Designing an antibody Fv against 4-oxalocrotonate tautomerase

The helical site on this target, 4-oxalocrotonate tautomerase, poses a problem of mixed chemistry. Small alanines and a methionine lie among threonines, glutamines, glutamates and a lysine, so a binder must contend with nonpolar, polar and charged groups at close quarters.

Target sequence: MPHVIVKMIEGRSEEQKQALTAEVTKAVMTALGSAESSVSVAIQDFPRDAWTDKVYVPDIQGQPELVYKKPGYDPFK

Starting Fv: VH: EVQLEESGPELVKPGASVKISCKASGYTFTDYQMNWLRQKPGQGLEWIGWVKTDYTKYNEKFKDKATLTADTSSSIVYMHLSSLTSDDNAVYFCTRSDVFIALAYWGEGTLLTVSS VL: DILMTQTPLSLPVSLGDQASISCRSSQSGSSWLWSHFFEWYLQKPGQSPTLLIYKVSSRASGVPDRFSGSGSGTDFTLKISRVEAEDLGVYYCFQSLFNPPTFGAGTKLEVK

Folding the sequences together gives this model.
């Protein structure tokens, strides 16, 4: 049962978040063959100034073995 | 205002190739997918594929017929059609997506005639 | 490929009539998911298609309220409460939920 967590910098509209949720659900169904009912999507907003400490360090830098596509940025450079 | 300007009609011989274009204006070119569709004379619509910068997706039916490219510096998308036969006689449309809408804005269509 | 079956293929009407056009998908989906991947298009004679209805039931900008869309699962309907001359043309349903995206064969709305 795939569960997708999208962490993003705040400021997107509810309409944008609903569209994103639909596209992510569709992508998981296509790639994994999952039934729609088995897919869940959560969206979590962060203030811009919290991004490095709350997301980049713990999730990207701190768990490199889980990262299947790396970001093109580095907030420490 | 969003505008999609397609290249003019094409008359070609069987076995040739053709490259038709769609010039976009009135928006940030790299933010949206550009789709191509086919409509044979007196028939319905078929989705060929889309291009967005270097990314493409094709209908399997057309993957050996059509090649989609984009020139971001000029805001033009191209569709190259190869090994033309009379089966390729059609009007070809470019269309731009929007947030909730797959085919929100449409070009005028490009008529392709492959002489038998 | 997902088949979108439109009925009728030809719909002759008198101006002022109510018209109803059906589109059936060969695969089902939830109403929430379809709301993002189902549209109706109108192609007037000699013109490019234009968006009429998106998200199953939302009218595109400038589309009069005599047009309404509905549906869920495999069955979708477009209704025109009073047909006007500018409504004549071919109506296409379109899905982009399943790959490849596909159109219905079209319903020609014409004066009898």
């Amino acid at each position: 049962m795939p569960h997708v967590i999208v962490k993003m910098i705040e400021g997107r509209s509810e309409e944008q978040k609903q569209a994103l949720t639909a596209e992510v659900t569709k992508a998981v169904m296509t790639a994994l063959g999952s039934a729609e009912s088995s897919v869940s999507v959560a969206i979590q907003d962060f203030p811009r100034d919290a991004w490095t400490d709350k997301v980049y360090v713990p999730d990207i830098q701190g768990q490199p073995e889980l990262v299947y596509k790396k970001p093109g940025y580095d907030p420490f450079k | 205002e969003v505008q999609l300007e397609e290249s003019g009609p094409e008359l070609v011989k069987p076995g040739a190739s053709v490259k038709i274009s769609c010039k976009a204006s009135g928006y940030t070119f790299t933010d949206y997918q550009m789709n191509w569709l086919r409509q044979k004379p007196g028939q319905g619509l078929e989705w060929i594929g889309w291009v967005k910068t270097d990314y493409t997706k094709y209908n399997e039916k057309f993957k050996d017929k059509a090649t989609l490219t984009a020139d971001t510096s000029s805001s033009i998308v191209y569709m190259h059609l190869s090994s033309l036969t009379s089966d390729d006689n059609a009007v070809y449309f470019c269309t731009r997506s929007d947030v909730f809408i797959a085919l929100a804005y449409w070009g005028e269509g490009t008529l392709l005639t492959v002489s038998s | 490929d997902i088949l979108m079956t439109q009925t009728p293929l030809s719909l002759p009407v008198s101006l002022g009539d109510q018209a109803s056009i059906s589109c059936r998908s060969s695969q089902s989906g939830s109403s929430w998911l379809w709301s993002h991947f189902f549209e109706w298009y109108l192609q007037k004679p000699g013109q490019s298609p234009t968006l009429l209805i998106y998200k199953v039931s939302s009218r595109a900008s400038g589309v009069p309220d005599r047009f309404s869309g509905s549906g869920s699962g495999t069955d979708f309907t477009l209704k025109i409460s009073r047909v006007e001359a500018e409504d004549l043309g071919v109506y296409y349903c379109f899905q982009s939920l399943f790959n490849p995206p596909t159109f219905g064969a079209g319903t020609k709305l014409e004066v009898k």

Binder residues carry H: for the heavy chain or L: for the light, target residues have no prefix, and numbering is sequential along each chain. All structures and binding effects here are computed rather than measured. Each mutant is made from and compared with the current lead, initially the starting Fv.

1. Problem: H:V99, in CDR-H3, only grazes A19. What is the expected affinity change for H:V99M? Solution: None to speak of is predicted, and valine stays. The longer methionine rests against Q16, but this contact apparently adds little, perhaps because a flexible side chain is costly to hold still.

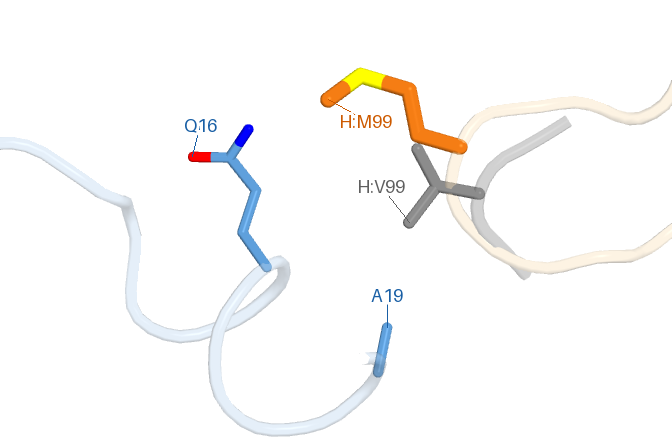
H:V99M with Q16 and A19, showing the old side chain in gray, the new one in orange and target residues in blue. Dashes in these pictures mark polar contacts in a single prediction; the text goes by what most predictions agree on, which may be fewer bonds.

2. Problem: H:F100, in CDR-H3, lies against E15. Hypothetically, would H:F100R make binding worse or better? Solution: Neither, by prediction, so the current lead stands. Arginine keeps the contact and adds a salt bridge to E15. The cost of drawing both charges out of water may cancel their attraction.

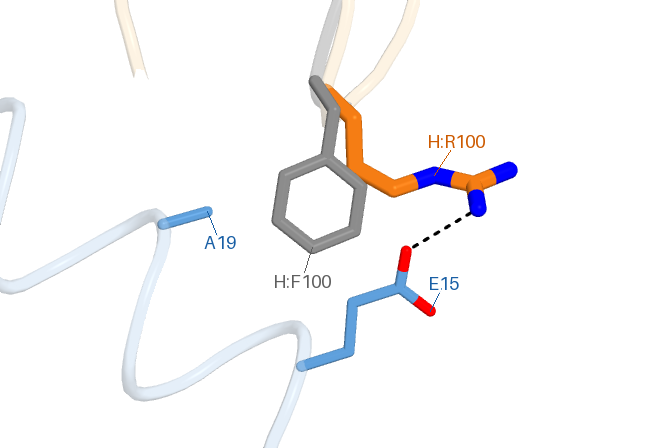
H:F100R with target residues E15 and A19.

3. Problem: L:F37, in CDR-L1, covers A22, E23 and K26, while L:N99, in CDR-L3, brushes T30. L:F37E+L:N99H: keep or toss? Solution: Toss; predicted binding is far worse, and no reliable placement of the binder emerges. Trading an aromatic ring for a negative charge near E23 is a plausible cause, though the two mutations are not tested separately.

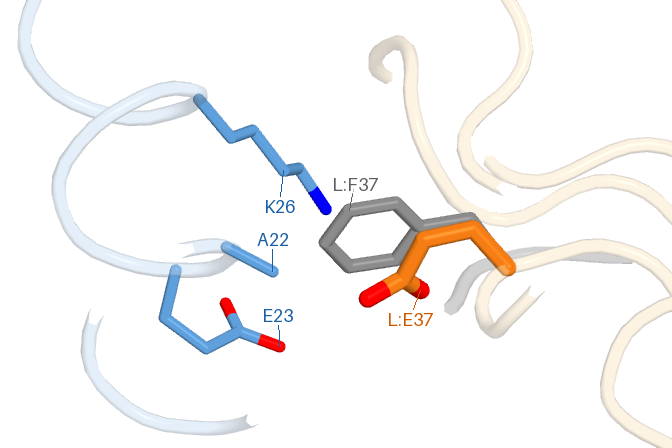
L:F37E overlaid on the earlier design's pose, with A22, E23 and K26.

4. Problem: L:S30, in CDR-L1, hydrogen bonds to E36, partly through backbone. How is affinity expected to change with L:S30D? Solution: A decrease is predicted, and serine stays. The complex cannot be modelled with confidence, but aspartate would probably put like charges together where a hydroxyl can donate a hydrogen bond.

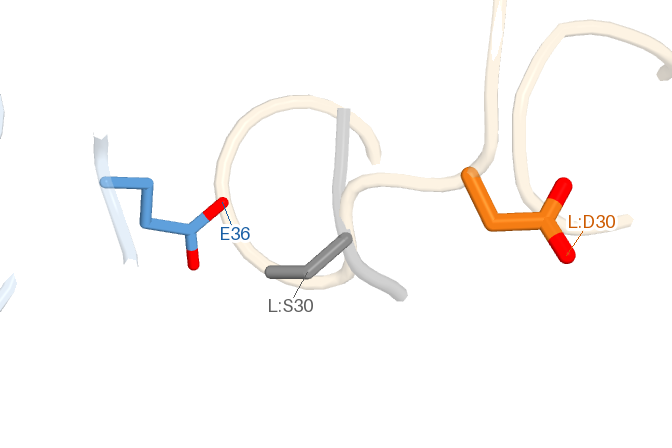
L:S30D overlaid on the earlier design's pose, with E36.

5. Problem: L:H36, in CDR-L1, touches A22. Would L:H36W make modelled binding worse or better? Solution: Better, and this mutant becomes the current lead. Tryptophan spreads across Q18, A19 and A22, where the small alanines likely leave room for a broad ring. Elsewhere, L:W32 gains a hydrogen bond to Q18 and L:K55 a salt bridge with E15, suggesting that the surrounding interface also settles more favorably.

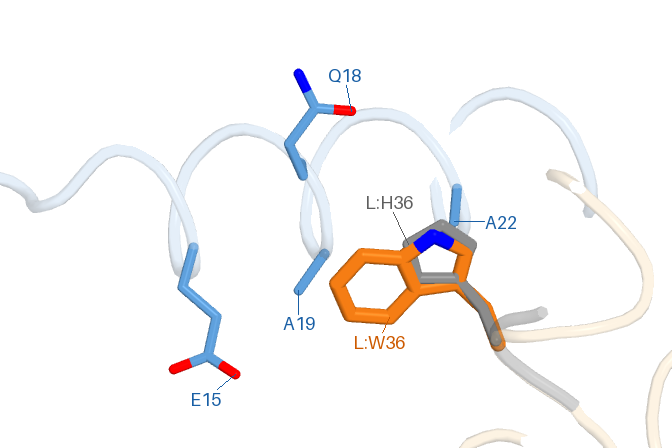
L:H36W with target residues E15, Q18, A19 and A22.

6. Problem: H:F100 now sits against both E15 and A19. H:F100Y: keep or toss, binding-wise? Solution: Keep; predicted binding improves, and tyrosine joins the current lead. It touches the same residues, so the contacts do not explain the gain. One possibility is that it preserves the ring packing that arginine gives up, while its hydroxyl suits the polar surroundings.

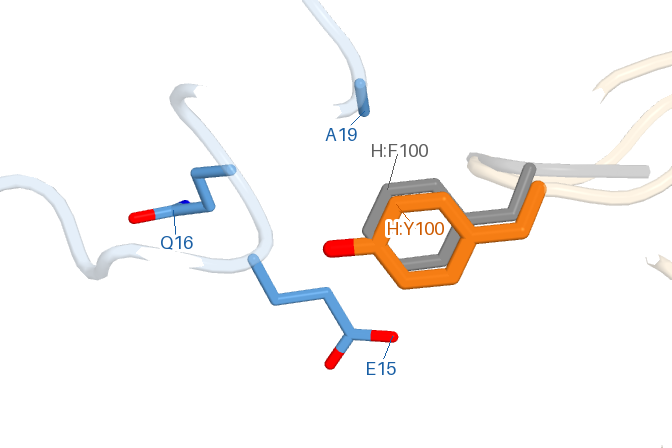
H:F100Y with target residues E15, Q16 and A19.

7. Problem: L:S30 hydrogen bonds to E36, and L:L97, in CDR-L3, leans on K26. What is the expected affinity change for L:S30H+L:L97W? Solution: A large predicted decrease, so both mutations are dropped. No dependable bound arrangement is found. Histidine may disrupt the bonding to E36, tryptophan may crowd K26, or both may happen.

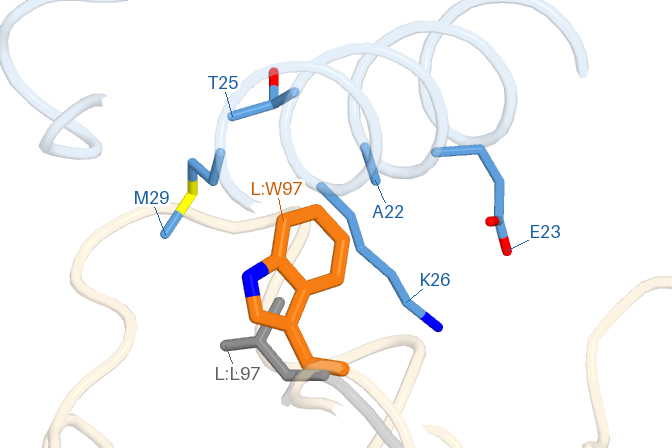
L:L97W overlaid on the earlier design's pose, with A22, E23, T25, K26 and M29.

8. Problem: L:L33, in CDR-L1, nestles among A22, T25, M29 and E36. Hypothetically, would L:L33K make binding worse or better? Solution: Far worse in the prediction, and leucine stays. The binder's position becomes uncertain. Although lysine could in principle pair with E36, its charge probably fits poorly against the largely nonpolar surface of A22, T25 and M29.

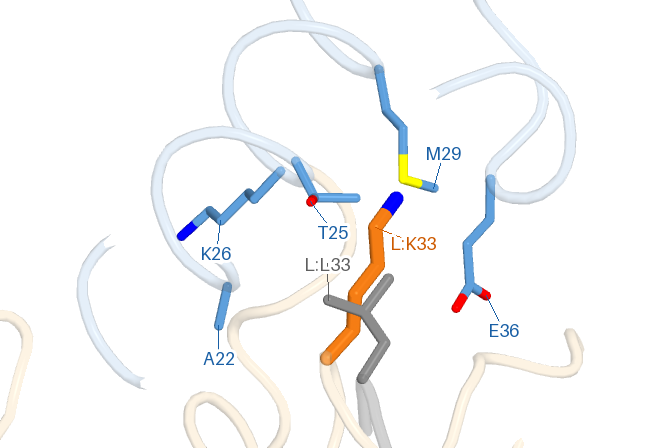
L:L33K overlaid on the earlier design's pose, with A22, T25, K26, M29 and E36.

9. Problem: H:D98, in CDR-H3, has no consistent target contact, and L:G29, in CDR-L1, just reaches E36. H:D98E+L:G29A: keep or toss? Solution: Keep; computed binding improves, and both mutations enter the current lead. H:E98 still makes no lasting contact and L:A29 still only skims E36, leaving the gain unexplained. Alanine might steady the loop by restricting its backbone, but neither mutation can be credited alone.

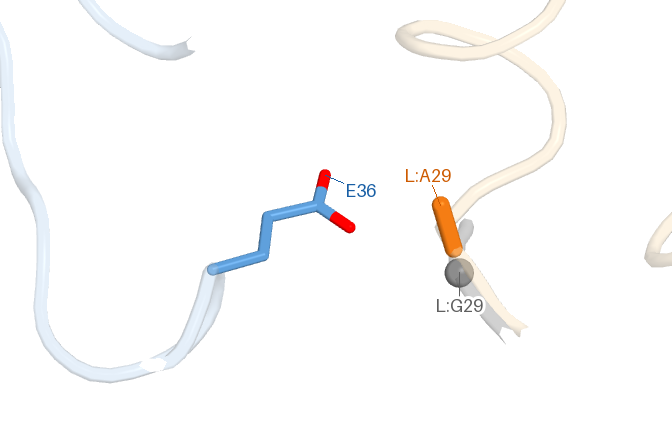
L:G29A with target residue E36.

10. Problem: L:W32, in CDR-L1, hydrogen bonds to Q18 and lies over T21 and A22, while L:L33 meets A22, T25, M29 and E36. What affinity change is expected for L:W32L+L:L33H? Solution: A large decrease is predicted, and the current lead stands. There is no trustworthy model of the complex. Leucine cannot reproduce tryptophan's side-chain hydrogen bond, and histidine brings polarity toward M29, so either mutation could contribute.

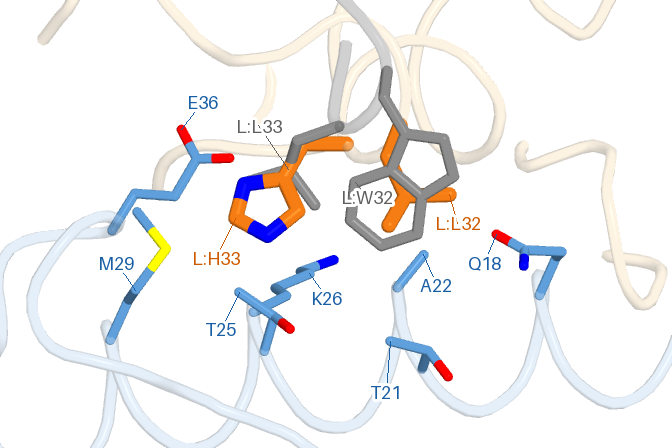
L:W32L+L:L33H overlaid on the earlier design's pose, with Q18, T21, A22, T25, M29 and E36.

11. Problem: L:F38, in CDR-L1, makes no persistent target contact, and L:N99 brushes T30. Would L:F38L+L:N99D make predicted binding worse or better? Solution: Better, and both mutations are carried forward. L:L38 likewise lacks a stable contact and L:D99 only brushes T30, so the contacts offer no explanation. A shift in loop support or in charge could be responsible, and the pair does not reveal which.

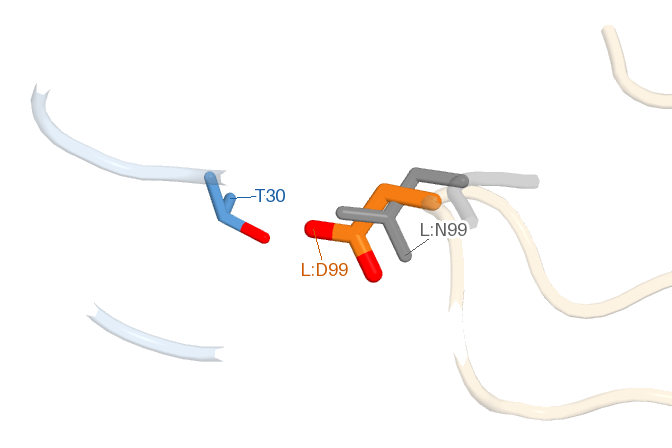
L:N99D with target residue T30.

12. Problem: L:S30 hydrogen bonds to E36, and L:F37 covers A22, E23 and K26. L:S30L+L:F37I: keep or toss, binding-wise? Solution: Toss; predicted binding worsens greatly. The binder cannot be placed with any certainty. Leucine has no hydroxyl to offer E36, and branched isoleucine may not cover the helix as a flat ring does, though their shares of the loss are unknown.

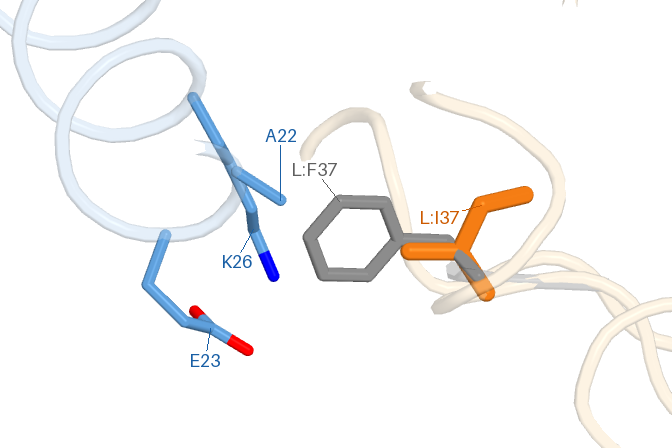
L:F37I overlaid on the earlier design's pose, with A22, E23 and K26.

13. Problem: L:W32 hydrogen bonds to Q18 and rests on T21 and A22, while L:K55, in CDR-L2, forms a salt bridge with E15. What is the expected affinity change for L:W32H+L:K55R? Solution: A large predicted decrease, so neither mutation is kept. L:R55 preserves the salt bridge, but L:H32 scarcely reaches Q18, and L:F98 in CDR-L3 loses its packing against M29. The smaller ring at L:32 is the likelier cause, although an effect of arginine cannot be excluded.

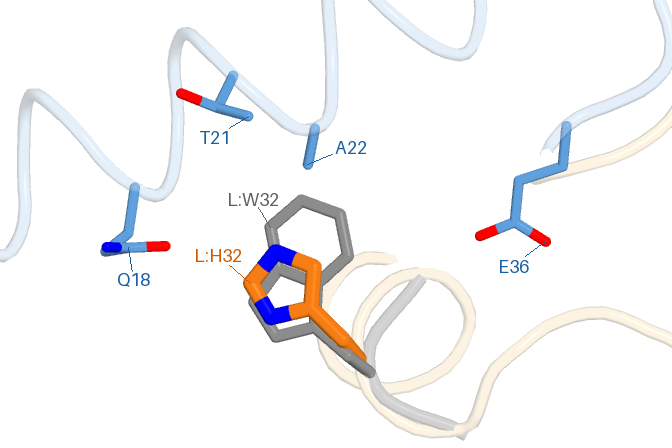
L:W32H with target residues Q18, T21, A22 and E36.

14. Problem: L:L33 still contacts A22, T25, M29 and E36. Hypothetically, would L:L33D make binding worse or better? Solution: Far worse, as computed, and leucine stays. No convincing bound structure results. Aspartate may repel E36, but since lysine also fares badly, the simpler inference is that this spot needs nonpolar packing and tolerates neither charge.

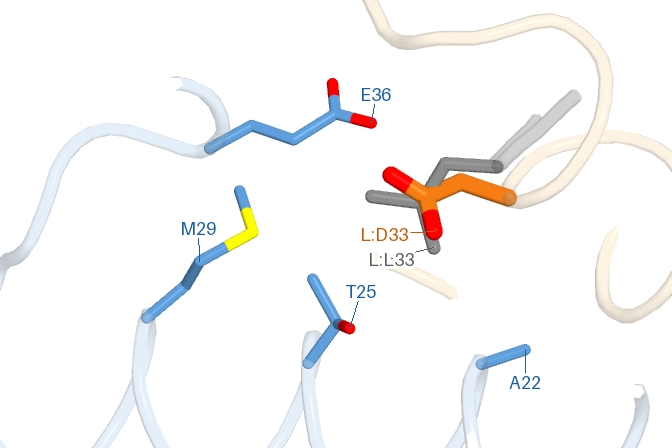
L:L33D overlaid on the earlier design's pose, with A22, T25, M29 and E36.

15. Problem: L:L33 sits among A22, T25, M29 and E36, and L:D99 grazes T30. L:L33I+L:D99H: keep or toss? Solution: Toss; modelled binding is far worse. Isoleucine retains T25 and E36 but loses A22 and M29, L:H99 settles against T30, and L:L97 shifts from K26 to M29. Leucine's particular shape may matter, since isoleucine branches closer to the backbone. However, histidine at L:99 also appears in mutant 3 and may share the blame.

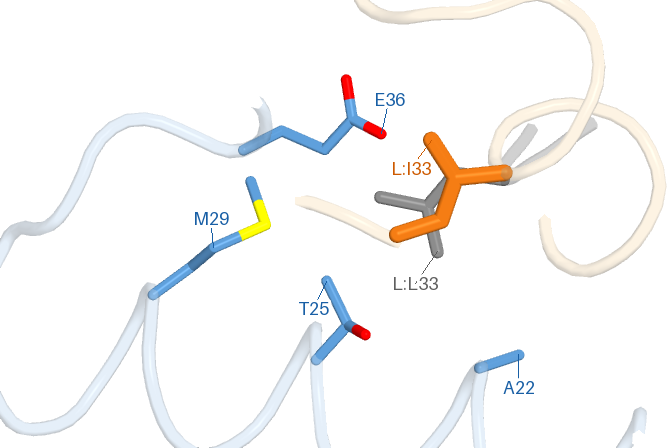
L:L33I with target residues A22, T25, M29 and E36.

The best design overall is mutant 11, which carries H:D98E+H:F100Y+L:G29A+L:H36W+L:F38L+L:N99D. It is predicted to bind far better than the starting Fv, with moderate confidence in its modelled interface.

Final Fv: VH: EVQLEESGPELVKPGASVKISCKASGYTFTDYQMNWLRQKPGQGLEWIGWVKTDYTKYNEKFKDKATLTADTSSSIVYMHLSSLTSDDNAVYFCTRSEVYIALAYWGEGTLLTVSS VL: DILMTQTPLSLPVSLGDQASISCRSSQSASSWLWSWFLEWYLQKPGQSPTLLIYKVSSRASGVPDRFSGSGSGTDFTLKISRVEAEDLGVYYCFQSLFDPPTFGAGTKLEVK

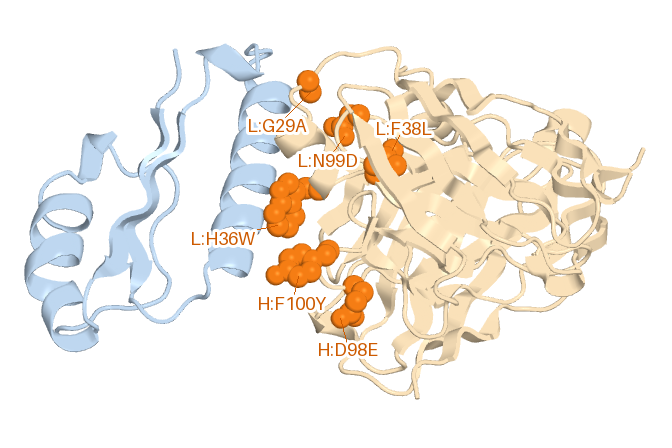
The whole final complex, with the target in pale blue, the binder in pale orange and side chains that differ from the start as orange spheres.

The predictions favor a binder whose CDR-L1 covers the helix around A22 with large rings: L:W32 over T21 and A22 with a hydrogen bond to Q18, L:W36 across Q18, A19 and A22, and L:F37 against A22, E23 and K26. Beside these, they favor leucine at L:33, reaching T25 and M29, and a small hydrogen bond donor, L:S30, facing E36.

Around this core, the favored design sets an aromatic H:Y100 against E15 and A19 and pairs positively charged L:K55 with E15. CDR-L3 holds K26 through a backbone hydrogen bond at L:S96 and nonpolar packing by L:L97, while L:F98 covers M29. H:D98E+L:G29A and L:F38L+L:N99D are favored as pairs despite making little direct contact.

The predictions argue against either charge at L:33 and an acid at L:30. Less directly, because the evidence comes from paired mutations, they discourage shrinking L:W32, removing the ring of L:F37, enlarging L:S30 or L:L97, and placing histidine at L:99. An added contact or salt bridge does not by itself ensure better predicted binding.